Editing a nanobody against a Lactococcus nucleotidyltransferase domain protein

The surface this nanobody covers is made of a helix, a neighbouring strand and the loops around them, with a mix of charged and hydrophobic side chains. It belongs to a nucleotidyltransferase domain-containing protein from Lactococcus. The structures here are computed, not measured, so read every effect on binding as a prediction drawn from those models.

Target sequence: MSVLSMKEIVEKIRPIIKEYQIPEVWIFGSYARNEASENSDIDLVVNSSDIDDYAFLFDLEEKIEKVLNRSVDIIEEETLYNKRTPQRERFNTSVRNEMFKLI

Starting nanobody: EVQLVESGGGLVQAGGSLGLSCSASGLIFRLYAMGWYRQAPGKQREFVARIYPSGSTFYADTVKGRFTISRDNAKNTVYLQMNSLKPEDTAVYYCSSYGPFGERYWGQGTLVTVSS

Structure prediction before any mutation:
């Protein structure tokens, strides 16, 4: 098992992203910082139309995990702008500072 | 306040089996993905297994076929059954919960030691 390249990630997830009609995907975390190891999670931000549908986001995450054969964490972009707690605000700021667009 | 409390860790001989459990409070358990990570001394924390609200599971390649994650929503508990244990499975095992907003909660960990 090796660290996936950005090209590999994009190629493998694009059919799923298209199926789910996700217009934009960003990457953050160790992959975005170029610090990933072979056991690192792949951390993604997606732009979707329905933040209240937990089944949709978990289903998307599960499919991407299976295609990449890596643990994947997906968050909805809109939540990066909600200031729920100081801890969440620090997390949101960190993600926004490091994320970059994949799709 | 979300609390995750692991139990079931201990010393076991190579080839043996051990079951871990994690009780969750302060969250609507049936709506969360639950999981296990582990960290050996001097190493990065690594993913072990995850179980989604649907019941679907995902495993790290290093444990596939040997470990089984399950959940009991009535008891707010996630389990990790570990079979065919190897010395390289020695680690502190952490329960995690993962919600739709990307927030993750962690337990304090339970030590599993596999002797050769």
């Amino acid at each position: 098992m090796s660290v996936l390249s950005m090209k590999e990630i994009v190629e493998k997830i694009r059919p799923i992203i298209k199926e789910y009609q996700i217009p934009e995907v960003w990457i953050f975390g160790s992959y975005a910082r170029n610090e990933a190891s072979e056991n690192s999670d792949i951390d993604l931000v997606v732009n979707s139309s329905d933040i209240d549908d937990y089944a949709f986001l978990f289903d998307l995450e599960e499919k991407i995990e299976k295609v990449l054969n890596r643990s994947v964490d997906i968050i909805e972009e809109e939540t990066l702008y909600n200031k729920r707690t100081p801890q969440r605000e620090r997390f949101n700021t960190s993600v926004r500072n490091e994320m970059f667009k994949l799709i | 306040e979300v609390q995750l409390v692991e139990s079931g860790g201990g010393l076991v001989q190579a080839g043996g089996s051990l079951g871990l459990s994690c009780s969750a409070s302060g969250l609507i358990f049936r709506l969360y993905a639950m999981g296990w990570y582990r960290q050996a001394p001097g190493k990065q924390r690594e993913f072990v297994a995850r179980i989604y609200p649907s019941g679907s599971t995902f495993y790290a390649d290093t444990v596939k076929g040997r470990f089984t994650i399950s959940r009991d929503n009535a008891k707010n508990t996630v389990y990790l059954q570990m079979n065919s244990l190897k010395p390289e499975d020695t680690a502190v095992y952490y329960c995690s919960s993962y919600g739709p907003f990307g927030e993750r909660y962690w337990g304090q960990g339970t030590l599993v030691t596999v002797s050769s």

Residues are numbered sequentially along each chain, without an antibody numbering scheme. Every edit is in the binder, and each variant is built on and compared with the baseline, meaning the best design so far.

1. With S56I in CDR2, predicted affinity falls sharply. The binder's Ser56 forms a hydrogen bond with the target's Glu62. Isoleucine has no hydroxyl to offer, and the model cannot place this variant on the target with confidence. A branched hydrocarbon beside a carboxylate is a likely cause. The starting design remains the baseline.

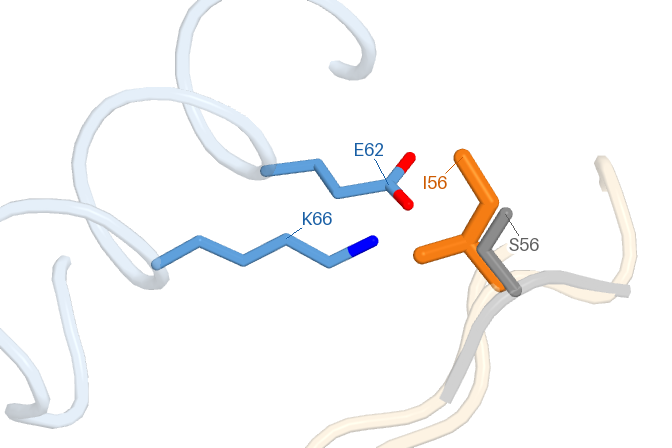
S56I laid onto the baseline's pose near target Glu62 and Lys66, with the old side chain gray, the new one orange and target residues blue, as in all close-ups. Only one of the repeated predictions is pictured each time, with dashes for its possible hydrogen bonds; only those that persist from model to model count as bonds in the text.

2. E103S, in CDR3, scores below the baseline. The binder's Glu103 only grazes the target's Arg88, yet the serine variant has no reliable bound pose. Losing a negative charge near an arginine may matter, but so faint a contact does not really explain the result. Glu103 stays.

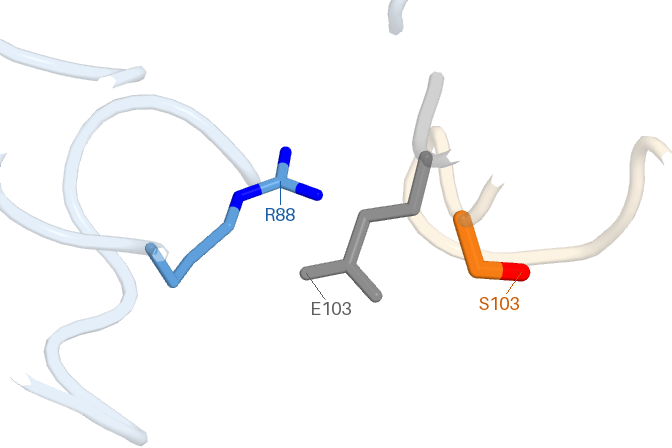
E103S beside target Arg88.

3. R104V, also in CDR3, is expected to be a weaker binder. Arg104 forms a salt bridge with Asp73 on the target's strand. Valine is short and uncharged, so it cannot replace that pairing, and the variant's placement becomes uncertain. This suggests that a positive charge is useful here, and the edit is dropped.

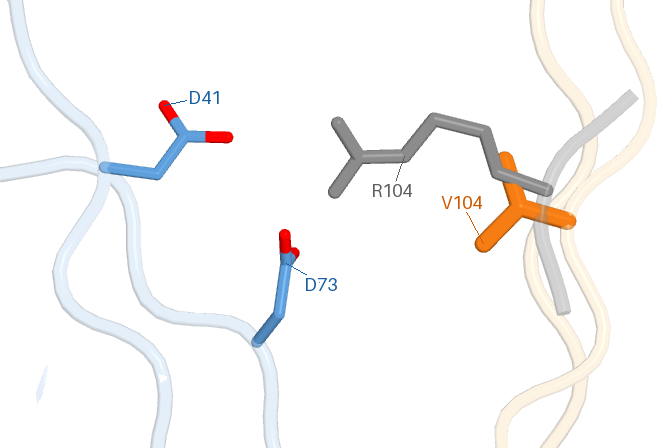
R104V with target Asp41 and Asp73.

4. F101I in CDR3 leaves predicted affinity about where it was. The binder's Phe101 rests against the target's Thr79, and its backbone hydrogen-bonds to Arg88. Isoleucine keeps the Thr79 contact without the hydrogen bond. Neither the ring nor that bond seems essential, but with nothing gained the baseline keeps Phe101.

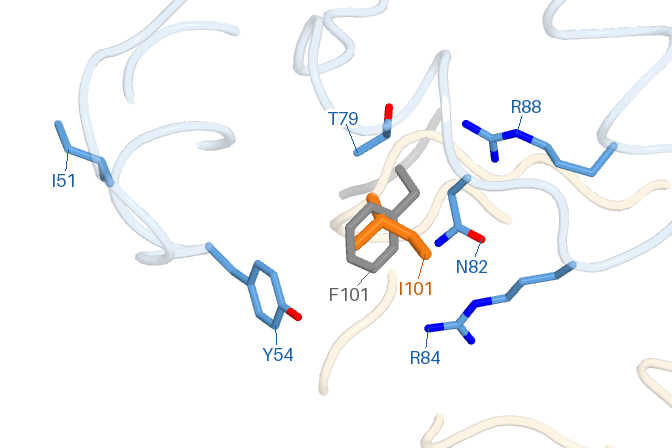
F101I among target Ile51, Tyr54, Thr79, Asn82, Arg84 and Arg88.

5. The CDR2 edit Y52W makes the nanobody much less likely to bind, by the model. Tyr52 lies against Phe58, Glu61 and Glu62 on the target's helix and hydrogen-bonds to Glu61 and Glu65. Tryptophan is still aromatic, but it is larger and lacks the hydroxyl at the tip. No dependable pose emerges, so the blame could lie with bulk, lost hydrogen bonds or both. Tyr52 is retained.

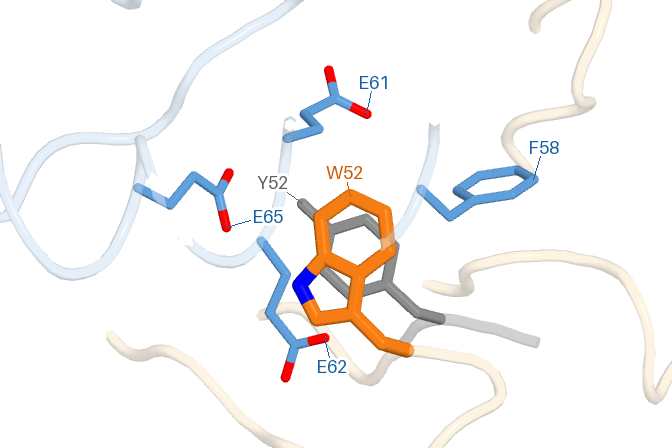
Y52W beside target Phe58, Glu61, Glu62 and Glu65.

6. With Y98R in CDR3, predicted affinity rises substantially. Tyr98 sits against the target's Glu61 and Asp73, hydrogen-bonding to Glu61 and to the backbone of Ile74. Arginine instead forms salt bridges with both acids while still lying against Asp73. The Ile74 bond goes, as do the binder's Arg50 bond to the target's Val72 backbone and its Phe101 contact with Thr79. Putting a positive charge between these carboxylates apparently outweighs those losses. This variant becomes the baseline.

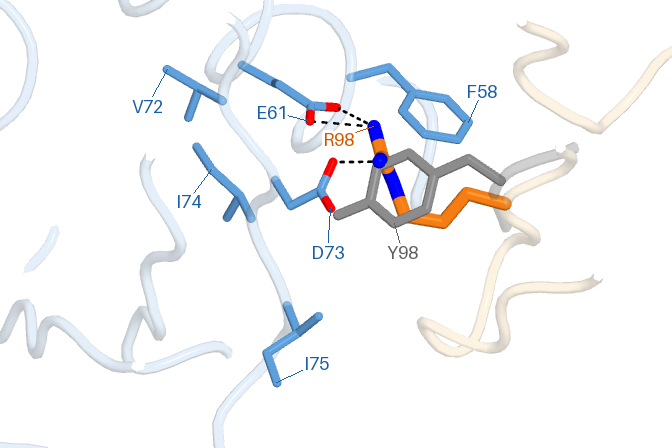
Y98R with target Phe58, Glu61, Val72, Asp73, Ile74 and Ile75.

7. R50K, in CDR2, scores above the new baseline. At this point the binder's Arg50 has salt bridges to the target's Glu65 and Asp73 and a hydrogen bond to Ser71. Lysine keeps these, adds a salt bridge to Glu61, lies against Glu65 and recovers the hydrogen bond to the Val72 backbone. The binder's Phe101 also meets Thr79 again. The charge is unchanged, so the gain probably comes from fit: a compact ammonium group may settle among the acids more easily than a broad guanidinium, especially with Arg98 nearby. R50K is carried forward.

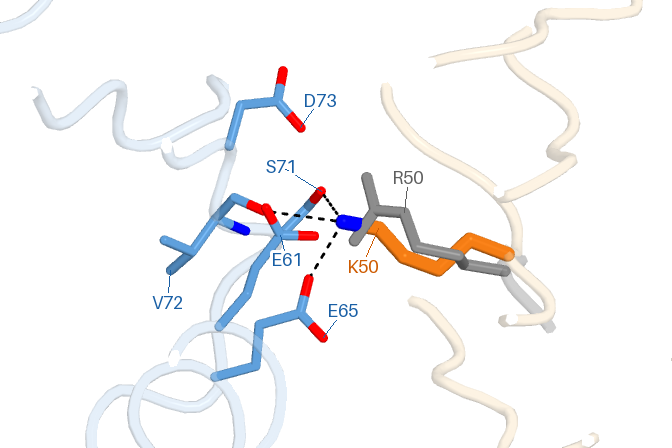
R50K with target Glu61, Glu65, Ser71, Val72 and Asp73.

8. F101P scores level with the baseline. Phe101 now contacts the target's Ile51 and Thr79 and has its backbone bond to Arg88. Proline only brushes Tyr54, Thr79, Arg84 and Arg88, while the binder's Glu103 picks up a salt bridge to Arg88. That may compensate, though the similar result with isoleucine suggests that this side chain simply contributes little. The baseline is unchanged.

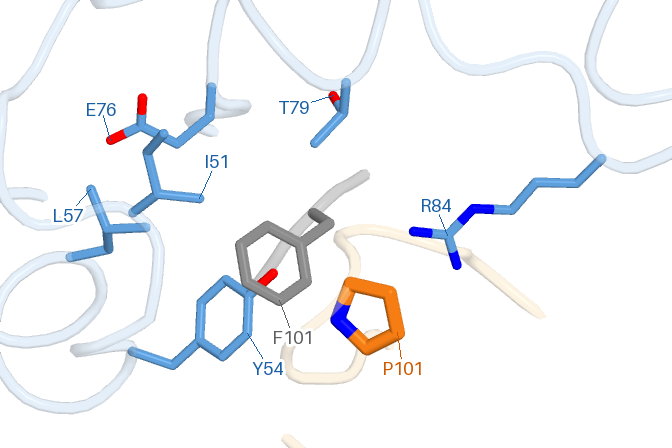
F101P among target Ile51, Tyr54, Leu57, Glu76, Thr79 and Arg84.

9. Next door in CDR3, P100F makes no real difference to predicted affinity. The binder's Pro100 sits against the target's Tyr54 and Phe58, whereas phenylalanine sits against Tyr54 and Leu57. It looks like an even trade of one hydrophobic contact for another, with no reward for the larger ring. Pro100 stays.

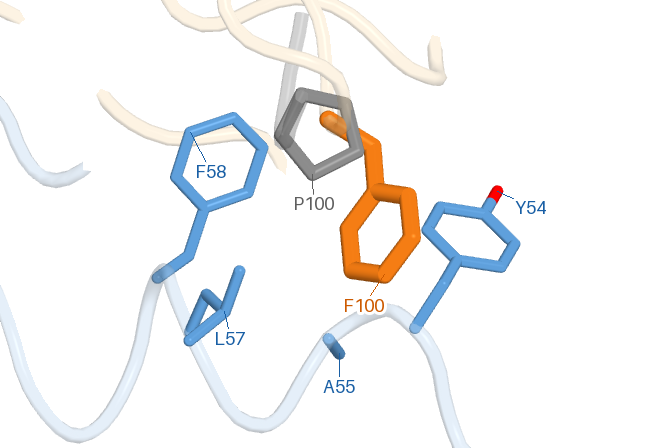
P100F near target Tyr54, Ala55, Leu57 and Phe58.

10. G99L and R104K, made together in CDR3, give what is expected to be a stronger binder. Gly99 hardly reaches the target's Phe58, while leucine supplies a side chain that rests on Tyr54. Lys104 keeps the salt bridge that arginine makes with Asp73 and adds one to Asp41. The binder's Pro100 also gains contact with Leu57 and a backbone-to-backbone hydrogen bond with Glu76. Better hydrophobic cover and wider charge pairing are both plausible causes, and neither edit is tested alone. Both enter the baseline.

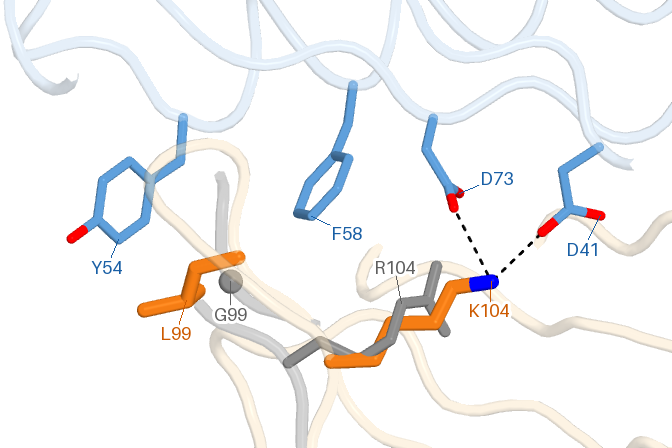
G99L and R104K with target Asp41, Tyr54, Phe58 and Asp73.

11. Y52W, tried on this updated baseline, brings a large decrease in predicted affinity. This time there is a pose to inspect. Tryptophan touches the same target residues as tyrosine, namely Phe58, Glu61, Glu62 and Glu65, but the hydrogen bonds to Glu61 and Glu65 are gone. The binder's Lys50 also loses its bond to Ser71. The likely lesson is that covering these glutamates without giving them a polar partner is costly. The edit is discarded.

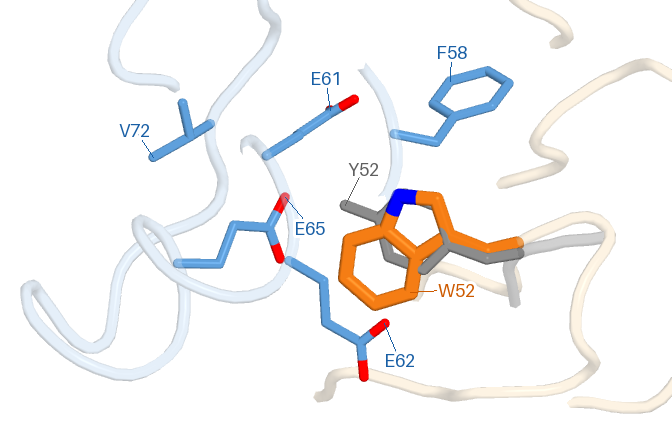
Y52W with target Phe58, Glu61, Glu62, Glu65 and Val72.

12. R98K scores below the baseline. Arg98 bridges the target's Glu61 and Asp73 and by now also hydrogen-bonds to the Ile74 backbone. Lysine keeps the Glu61 salt bridge and the backbone bond, and still touches Asp73, but no longer forms a salt bridge with it. The binder's framework Gln44 also loses its hydrogen bond to Ser37. Arginine's wide head seems better able to span both acids, so the swap that helps at position 50 hurts here. Arg98 stays.

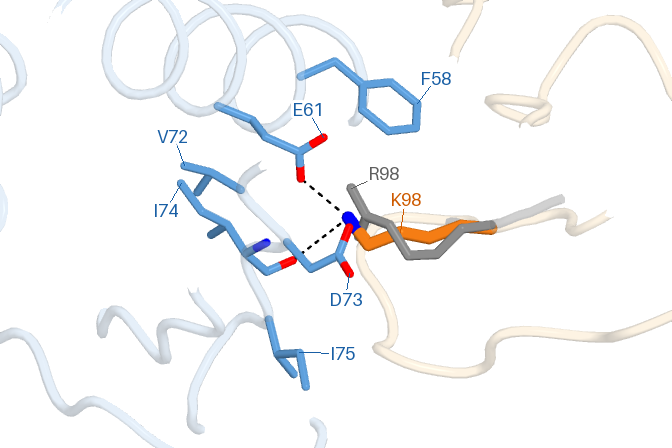
R98K with target Phe58, Glu61, Val72, Asp73, Ile74 and Ile75.

13. With Y52R, predicted affinity holds roughly steady. Arginine lies along the target's Phe58, Glu61 and Glu62 much as tyrosine does, and replaces the hydrogen bonds to Glu61 and Glu65 with salt bridges. Meanwhile the binder's Lys50 loses its own salt bridge to Glu61. The neighbouring cations may be competing for one acid, which would explain why the extra charge brings no net gain. The baseline keeps Tyr52.

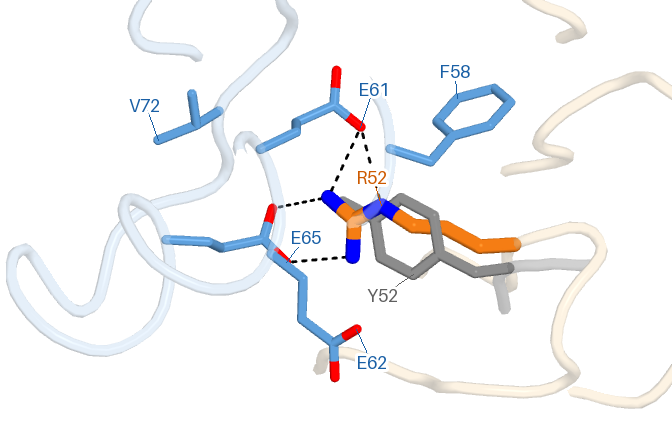
Y52R with target Phe58, Glu61, Glu62, Glu65 and Val72.

14. The pair K50W and R98Y is far less likely to bind, by the model. In the baseline, Lys50 pairs with the target's Glu61, Glu65 and Asp73, and Arg98 with Glu61 and Asp73. The variant replaces both charges with bulky rings, and the model finds no convincing way to seat it. The earlier comparison at position 98 suggests that returning to tyrosine accounts for some of the loss, but the share due to tryptophan is unknown. Neither edit is kept.

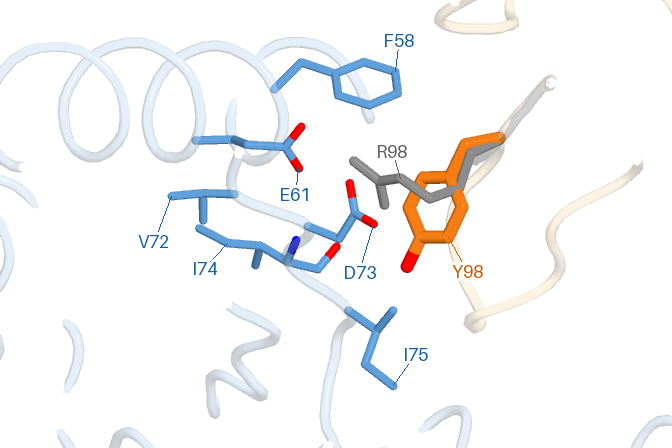
R98Y laid onto the baseline's pose, with target Phe58, Glu61, Val72, Asp73, Ile74 and Ile75.

15. When K50R is combined with P100E, predicted affinity falls steeply. Arg50 retains its links to the target's Glu65, Asp73 and Ser71, but lacks lysine's salt bridge to Glu61 and bond to the Val72 backbone. Glu100 touches and hydrogen-bonds to Tyr54, giving up proline's contacts with Leu57 and Phe58 and the backbone bond with Glu76. A new salt bridge from the binder's Glu103 to Arg88 does not make up for this. Arginine has already fared worse than lysine at position 50, and a carboxylate on a hydrophobic patch may add to the cost, although P100E is not tested alone. The baseline stands.

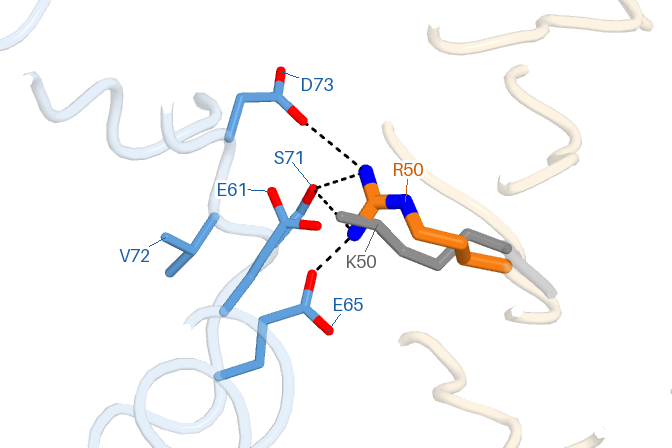
K50R with target Glu61, Glu65, Ser71, Val72 and Asp73.

16. S54K with F58Q, both in CDR2, is expected to be a weaker binder. The binder's Ser54 only skims the target's Glu62, and lysine finds no lasting partner. The binder's Phe58 lies across the target's Glu65, Asn69, Arg70 and Ser71, whereas glutamine makes only faint contact with Glu65, Asn69 and Arg70. The binder's framework Asp61 also loses its hydrogen bond to Asn69. Losing the ring's broad contact is the more obvious explanation, but the edits cannot be separated. Both are dropped.

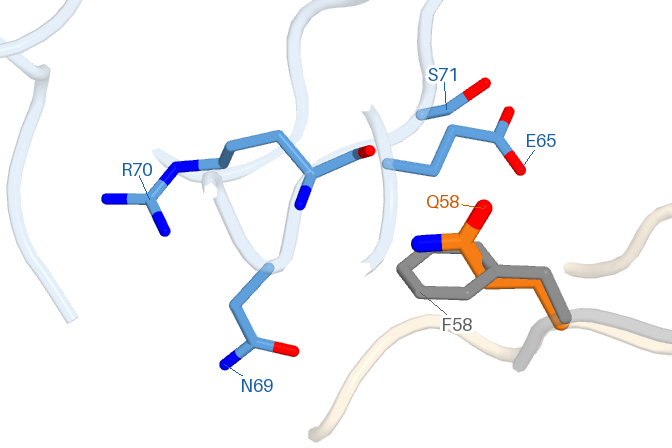
F58Q with target Glu65, Asn69, Arg70 and Ser71.

17. Y52M scores far below the baseline. Methionine still touches the target's Phe58 and Glu62, but loses tyrosine's contacts and hydrogen bonds with Glu61 and Glu65. The bonds from the binder's Gln44 to Ser37 and from Lys50 to Ser71 disappear too. Since this slimmer side chain fares as badly as tryptophan while arginine holds level, what seems to count at position 52 is a polar tip that reaches both glutamates. Tyr52 stays.

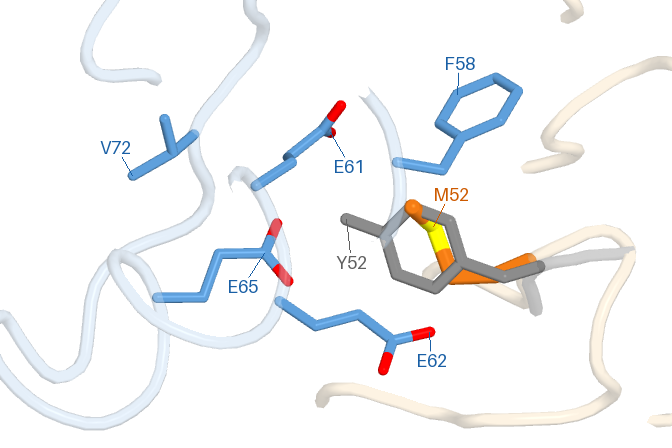
Y52M with target Phe58, Glu61, Glu62, Glu65 and Val72.

The best design overall is variant 10, which carries R50K, Y98R, G99L and R104K. It scores far above the starting nanobody, and its modelled interface is a confident one.

Final nanobody: EVQLVESGGGLVQAGGSLGLSCSASGLIFRLYAMGWYRQAPGKQREFVAKIYPSGSTFYADTVKGRFTISRDNAKNTVYLQMNSLKPEDTAVYYCSSRLPFGEKYWGQGTLVTVSS

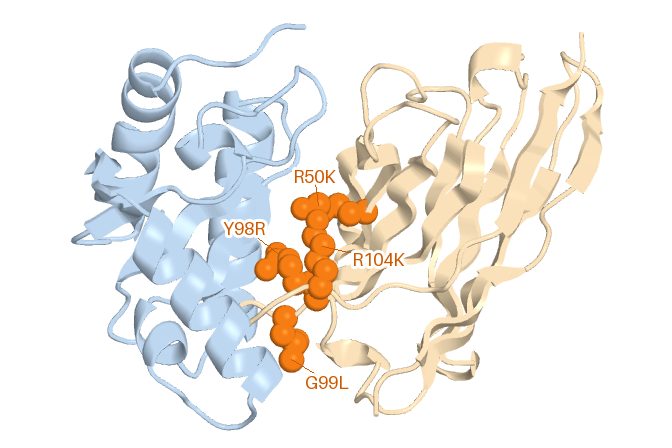
The whole final complex, with the target pale blue, the binder pale orange and the side chains that differ from the start shown as orange spheres.

Above all, the predictions favor a binder that complements the target's acidic cluster of Glu61, Glu65 and Asp73, with Asp41 alongside. The shape of each cation matters: lysine is preferred at binder position 50 and arginine at 98. Position 104 appears to need a positive charge too, with lysine reaching both Asp41 and Asp73. Position 52 wants a side chain that lies along the helix and bonds to Glu61 and Glu65, which tyrosine and arginine do about equally well. Position 56 does best with its small, polar serine facing Glu62.

Around that centre, the models favor hydrophobic cover of the target's Tyr54, Leu57 and Phe58, supplied in part by the binder's Leu99 and Pro100. They also support keeping the binder's Phe58 against the target's Asn69 to Ser71 loop, and Glu103 near Gln87 and Arg88. Position 101 tolerates isoleucine or proline, and 100 tolerates phenylalanine. The main things to avoid, going by these predictions, are removing the cations that face the acidic cluster, placing hydrophobic side chains where the target's glutamates need hydrogen bonds, and possibly putting an acid at position 100.